# A minibinder against the helical surface of UbiT

The binder covered a largely hydrophobic surface on UbiT, the ubiquinone anaerobic biosynthesis accessory factor of Balneatrix alpica. Leucine-rich helical segments from near both ends of the target chain formed the site, with loops at its edges. All structures and binding changes below were computed, and none was checked by experiment.

Target sequence: MFKALFRSSLNNLIRQGDRLTPFPCKRLIVEKALRHTLQQALEYGDLDFMQGRYLGIAVEEIELRLVLSLVNSSKGSRLCLCLREEADAWIKGSPVAFIKMVTRQEDPDTLFFQRKLVIEGDTELGLAVKNMLDSLDTPAWPAPVQQGLALGERLYSEGLSPSVVP

Starting binder, 66 residues: SLERLQRYYRGWSPILPTVEQFAEMFKRMGDRPLHEFFRLNARLIRRLLRALRAAIAIAERREAAN

Backbone model:
Amino acid sequence: MFKALFRSSLNNLIRQGDRLTPFPCKRLIVEKALRHTLQQALEYGDLDFMQGRYLGIAVEEIELRLVLSLVNSSKGSRLCLCLREEADAWIKGSPVAFIKMVTRQEDPDTLFFQRKLVIEGDTELGLAVKNMLDSLDTPAWPAPVQQGLALGERLYSEGLSPSVVP
Amino acid sequence: SLERLQRYYRGWSPILPTVEQFAEMFKRMGDRPLHEFFRLNARLIRRLLRALRAAIAIAERREAAN
Repeated sequence: MFKALFRSSLNNLIRQGDRLTPFPCKRLIVEKALRHTLQQALEYGDLDFMQGRYLGIAVEEIELRLVLSLVNSSKGSRLCLCLREEADAWIKGSPVAFIKMVTRQEDPDTLFFQRKLVIEGDTELGLAVKNMLDSLDTPAWPAPVQQGLALGERLYSEGLSPSVVP
Repeated sequence: SLERLQRYYRGWSPILPTVEQFAEMFKRMGDRPLHEFFRLNARLIRRLLRALRAAIAIAERREAAN
């Protein structure tokens, strides 16, 4: 009962925070995280399959939806956050599934096999995304970011640490 | 604009008490990392709300002068 009420309030808090964050701020945060995660793929053109396509990320439970596109410029390619609600394919999963993937606690292949992450929509785009994620060598996050991700994982995992239980 | 500033203030203001409640809850439970996390977020929201109030006050004085 207590955990369910807290979780519902936390989810609503996160949704309201997302709704109230100006798009330029969200874009900066998301694009910095993408550069960190996908630096190798962007440098070697491993994201060329994204040309003219839109990829969605949906974090279930908290109802966070992000739509990404590949942008090419004289300075190279990058993934950008778009003001769109629709995408050609979606990667969907729980907050914990995404955290475990980006902190390298579980391989993307394992998360997709276990259906903790799923891809919906365009099959060709979905397979290409899955293959790209399997090939990534994501660098470690700076300590403050890693700590924040660990706290997020604790908040969305079933058990809070024994130090929390009265 | 004044209208936009007021919309941001009305949107963020109810979030602060909820974040403060979470910070207090984890403090009472003895969970220092989560207490600190919500406490720092409450501080940031408080700063945002103070800045919005100041900007709204300036904008209101300008409209009253016109």

On the binder's first helix, Trp12 lay against target Leu20, while Ile15, Thr18, Val19 and Phe22 gathered around target Leu13, and Met25 and Phe26 met target Phe6. In the connecting loop, Asp31 formed a salt bridge with target Arg154. On the second helix, Leu34, Phe37 and Phe38 together covered target Leu10, Leu151 and Leu155.

A script made each variant from the incumbent, the best design up to that point. Residues belong to the binder unless marked as the target's.

## Variant 1

The substitutions were Gly11→Leu, Phe26→Tyr and Pro33→Ser. Predicted outcome: a large loss of affinity. Phe26 had rested against target Phe6 and Leu155, where an added hydroxyl may have been costly to bury. Gly11 had only grazed target Leu20, and Pro33 target Leu151 and Arg154. No reliable pose emerged to separate the effects, and the starting design remained the incumbent.

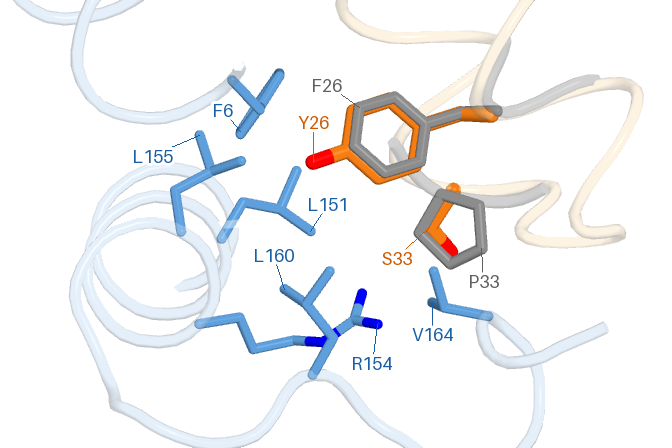
Phe26→Tyr and Pro33→Ser overlaid on the earlier pose near target Phe6, Leu151 and Leu155, with old side chains gray, new ones orange and target residues blue. Each close-up shows one of several predicted models, with close polar atoms joined by dashes; the text goes by what most predictions agree on, which may be fewer bonds.

## Variant 2

According to the prediction, the variant with Phe26→Met, Met29→Leu and Asp31→Gln bound far worse than the incumbent. It could not be placed with confidence. Met29 had scarcely reached target Val164, so losing the Phe26 ring or the charge that paired with target Arg154 seemed the likelier cause.

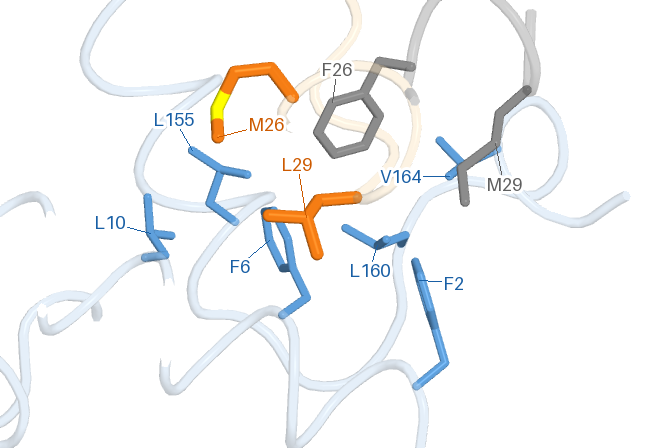
Phe26→Met and Met29→Leu overlaid on the earlier pose near target Phe6, Leu155 and Val164.

## Variant 3

With Gly11→Lys and Phe22→Leu, the upshot was much weaker predicted binding. Phe22 had spanned target Phe6, Ser9, Leu10 and Leu13, a patch that leucine may have been too small to fill. Lysine also brought bulk and charge near target Leu20. Without a dependable pose, either explanation remained possible.

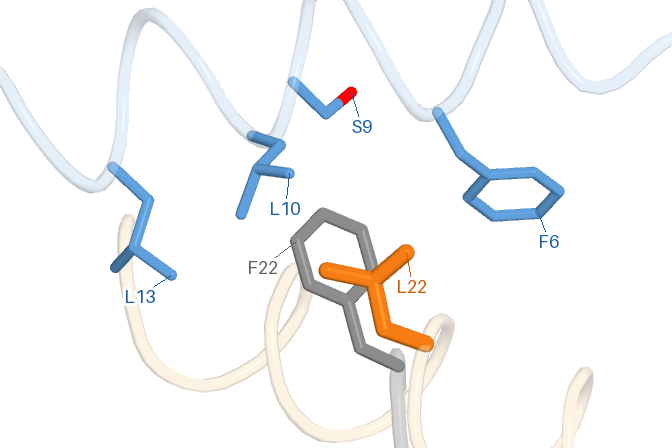
Phe22→Leu among target Phe6, Ser9, Leu10 and Leu13.

## Variant 4

For Val19→Ile with Phe37→Met, binding was predicted to deteriorate sharply. Val19 had touched target Leu13, and Phe37 target Leu151. Both replacements were hydrophobic, suggesting a problem of shape, but the modelled complex was too uncertain to locate it.

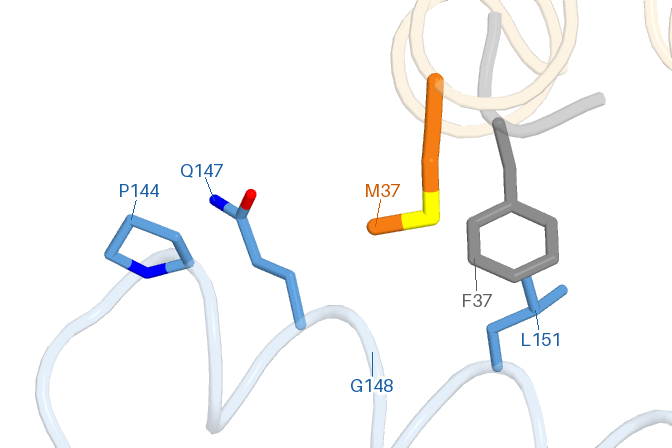
Phe37→Met near target Gln147, Gly148 and Leu151.

## Variant 5

This variant paired Met29→Gln with Arg53→Ala. Predicted outcome: a gain of affinity. Position 29, late in the first helix, exchanged a glancing contact with target Val164 for similarly light ones with target Pro162 and Ser163. Position 53 had no stable contact before or after. Elsewhere, Trp12 gained a hydrogen bond to the backbone of target Leu20, which may have helped but could not be assigned to either substitution. Both were carried forward.

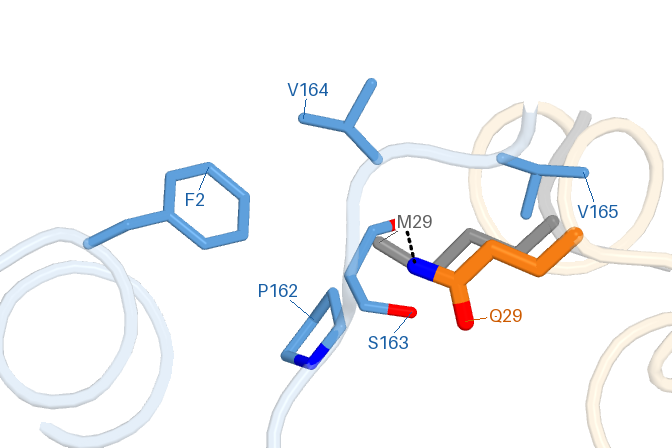
Met29→Gln beside target Pro162, Ser163 and Val164.

## Variant 6

The prediction had the variant with Phe37→Met and Leu40→Phe binding better than the incumbent. Methionine kept the contact with target Leu151, and neither side chain at position 40 steadily engaged the target, so the contacts did not explain the gain. Both substitutions were kept. The tolerance of Met37 here cast suspicion on Val19→Ile in variant 4.

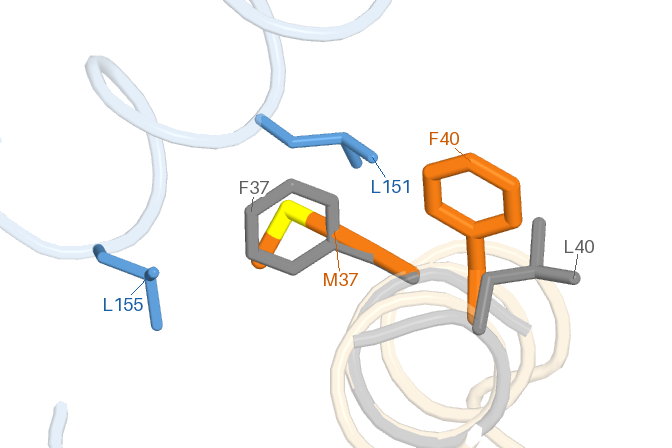
Phe37→Met and Leu40→Phe, shown with target Leu151 and Leu155.

## Variant 7

Gly11→Asp, Phe22→Trp and Met37→Phe added up to far poorer predicted binding. No trustworthy pose was found. Tryptophan may have crowded the patch around target Phe6 and Leu13, and aspartate placed a charge near target Leu20. Restoring Phe37 also undid part of the previous change.

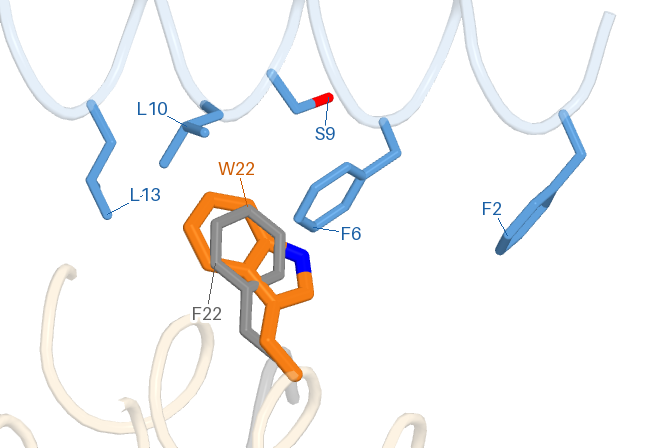
Phe22→Trp among target Phe6, Ser9, Leu10 and Leu13.

## Variant 8

For Gly11→Met with Thr18→Val, computed binding deteriorated greatly. The original residues had sat by target Leu20 and Leu13, respectively, and the variant had no well-defined placement. Added hydrophobicity beside leucines was apparently not enough, perhaps because position 11 lacked room.

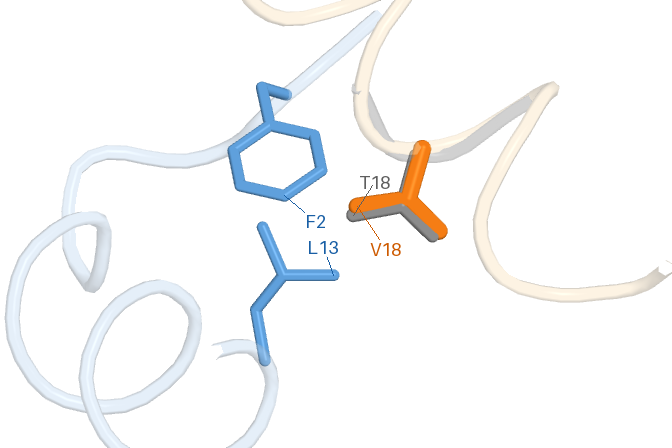
Thr18→Val overlaid on the earlier pose near target Phe2 and Leu13.

## Variant 9

The substitutions were Phe22→Tyr and Met37→Leu. Predicted outcome: little change in affinity. Tyr22 retained target Phe6 and Leu13 and hydrogen-bonded to target Ser9, but gave up target Leu10. Leu37 still met target Leu151. Trp12 gained contact with target Gly17, while Ile15 lost target Gln16 and Val19 lost target Leu13. These shifts may have cancelled out, and the incumbent stayed.

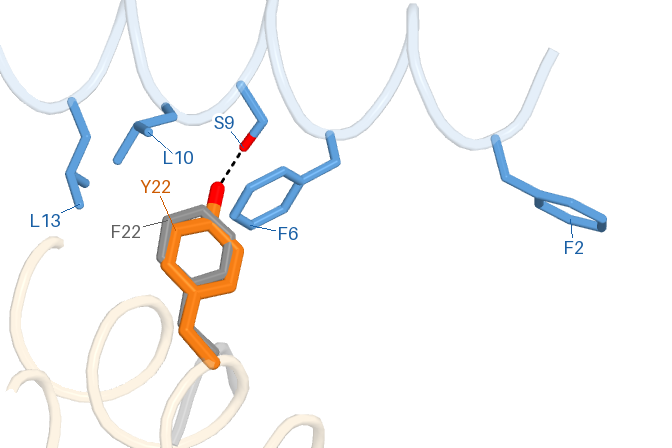
Phe22→Tyr with target Phe6, Ser9, Leu10 and Leu13.

## Variant 10

According to the prediction, the variant with Asp31→Val and Met37→Tyr bound much worse than the incumbent. Its pose was unresolved. Valine could not preserve the salt bridge to target Arg154, and tyrosine brought a bulky, partly polar group toward target Leu151. Either could have contributed.

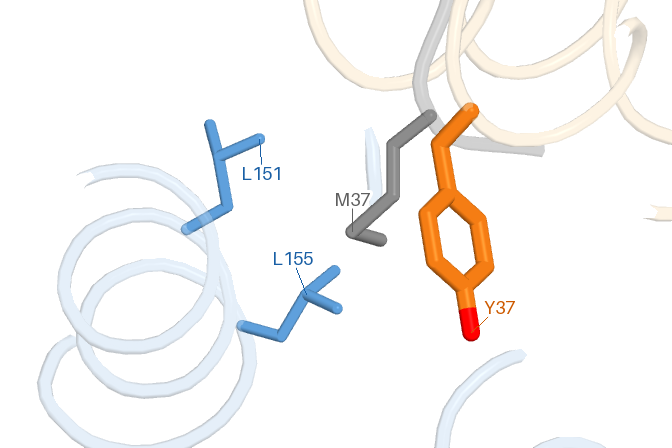
Met37→Tyr overlaid on the earlier pose beside target Leu151 and Leu155.

## Variant 11

With Met37→Leu and Ile45→Thr, the result was a steep fall in predicted binding. No credible complex emerged. Leucine had been tolerated against target Leu151 in variant 9, which pointed toward Thr45. Ile45 had no steady target contact, so a polar replacement may have disturbed the binder's own fold.

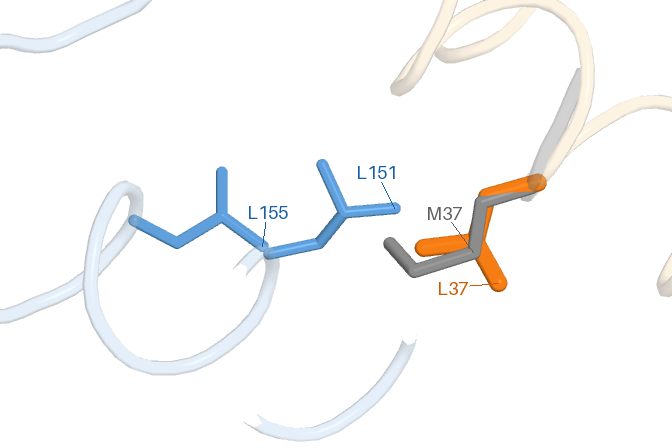
Met37→Leu overlaid on the earlier pose beside target Leu151 and Leu155.

## Variant 12

For Tyr8→Phe, Met25→Ile and Gln29→Leu, binding was expected to deteriorate severely. In the incumbent, Tyr8 lay against target Pro22, Met25 against target Phe6 and Pro162, and Gln29 against target Pro162. Branched isoleucine may have fitted less well than flexible methionine, but with three changes and no reliable pose, the cause stayed open.

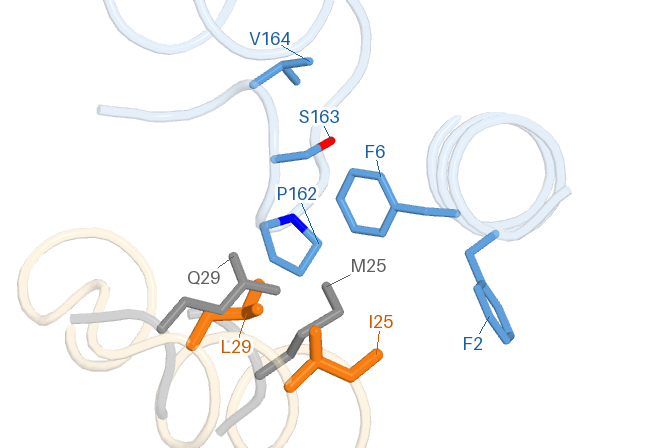
Gln29→Leu and Met25→Ile near target Phe6 and Pro162.

## Variant 13

This variant combined Arg7→Glu, Pro14→Arg and Leu48→Ile. Predicted outcome: a gain of affinity. Glu7 now brushed target Leu20, Tyr8 gained packing against that same leucine, and position 48 stayed out of the interface. Arg14 came close to target Arg19, a pairing of like charges that would normally be unfavorable. Removing a proline from the first helix may have outweighed this, although no substitution was isolated. All three were carried forward.

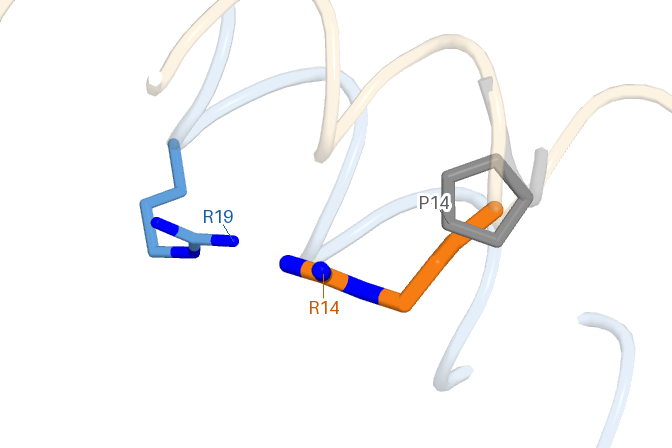
Pro14→Arg near target Arg19.

## Variant 14

As predicted, the affinity of the variant with Glu36→Asp and Met37→Leu was about that of the incumbent, which was retained. Position 36 made no lasting target contact in either form. Leucine again took over the packing against target Leu151, suggesting that either aliphatic side chain suited it.

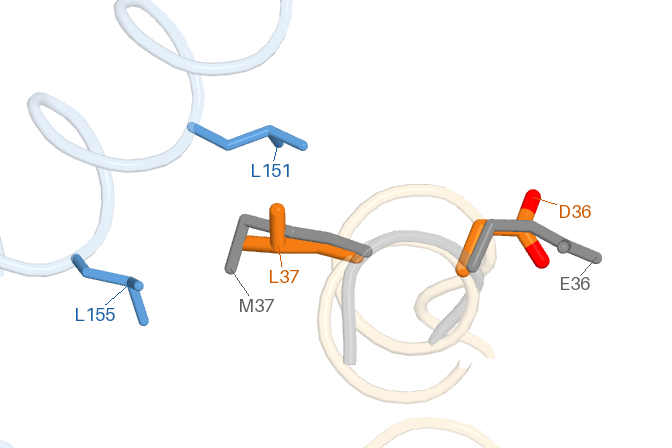
Met37→Leu and Glu36→Asp, shown with target Leu151 and Leu155.

## Variant 15

With Gln29→Met and Ala53→Glu, predicted binding came out about the same. Position 29 lost its contact with target Pro162, Met25 picked up target Phe2, and position 53 still had no stable partner on the target. Glutamine at 29 therefore appeared dispensable in this setting. Neither substitution was kept.

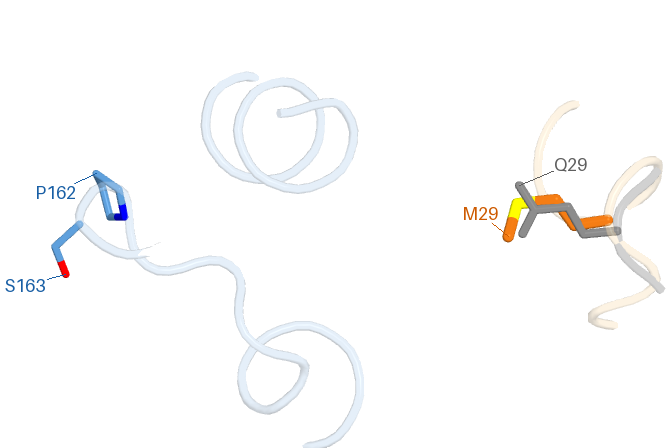
Gln29→Met near target Pro162 and Ser163.

## Variant 16

For Glu7→Arg, Tyr8→Gln and Gly11→Ser, modelled binding deteriorated sharply. Arg7 lost the light touch on target Leu20, and Gln8 only skimmed it, whereas tyrosine had covered target Leu20 and Pro22. Ser11 pressed against target Leu20, but Trp12 lost its backbone hydrogen bond there, and Thr18 left target Leu13. Separating Arg14 from target Arg19 evidently did not compensate.

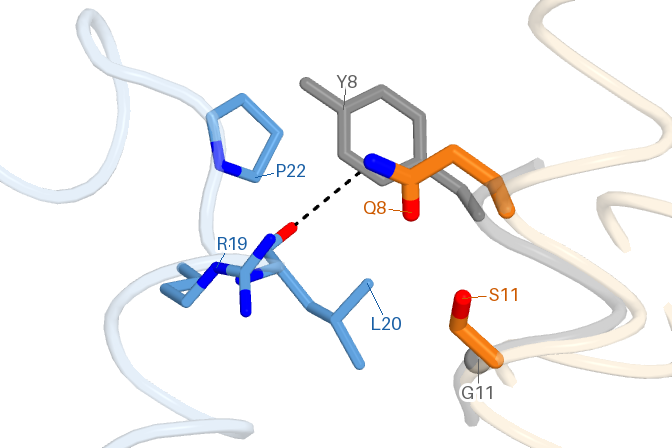
Tyr8→Gln and Gly11→Ser near target Arg19, Leu20 and Pro22.

## Variant 17

The substitutions were Gly11→Asn and Phe22→Tyr. Predicted outcome: a large loss of affinity. Tyr22 made the same contacts as in the roughly neutral variant 9, leaving Asn11 the likelier cause. Like serine, it settled against target Leu20 while the Trp12 hydrogen bond vanished and Arg14 moved away from target Arg19. A side chain at position 11 may have wedged this part of the helix off the target.

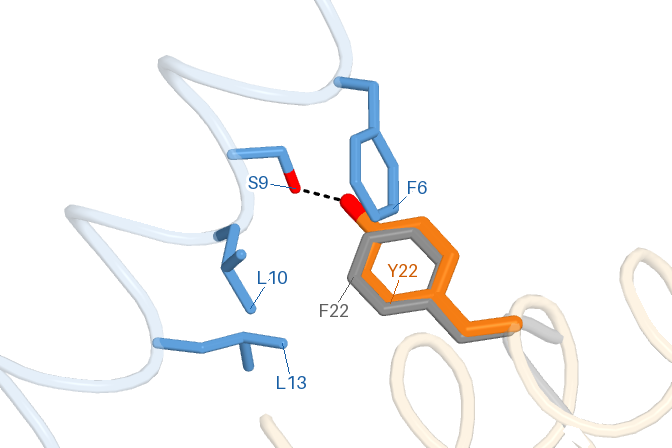
Phe22→Tyr beside target Phe6, Ser9, Leu10 and Leu13.

## The final design

Variant 13 was the best overall, with far better predicted binding than the start. It carried Arg7→Glu, Pro14→Arg, Met29→Gln, Phe37→Met, Leu40→Phe, Leu48→Ile and Arg53→Ala, and its interface was modelled with confidence.

Final sequence: SLERLQEYYRGWSRILPTVEQFAEMFKRQGDRPLHEMFRFNARLIRRILRALAAAIAIAERREAAN

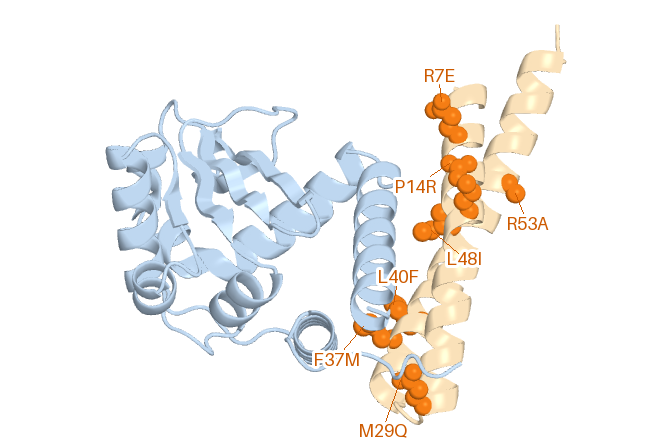
The final complex, with the target pale blue, the binder pale orange and side chains that differ from the start as orange spheres.

## What this target wants from a binder

The predictions favored a long hydrophobic face rich in aromatic rings. At one end, Tyr8 and Trp12 covered target Leu20, with Trp12 also bonding to its backbone. In the middle, Ile15 met target Gln16, the small branched Thr18 and Val19 met target Leu13, and Phe22, Met25, Phe26 and Phe38 covered target Phe6, Leu10 and Leu155. At the other end, Pro33, Leu34 and Met37 lay against target Leu151, and the acidic Asp31 paired with target Arg154.

Position 37 accepted methionine or leucine, position 29 glutamine or methionine, and position 22 tolerated tyrosine in one setting. The predictions disfavored every variant that replaced Gly11, Phe26 or Asp31, as well as those with leucine or tryptophan at 22, isoleucine at 19 or threonine at 45. These substitutions always came with others, so their individual effects remained inferences. The most consistent preference was for glycine at 11, where having no side chain seemed to let Trp12 reach the target's backbone.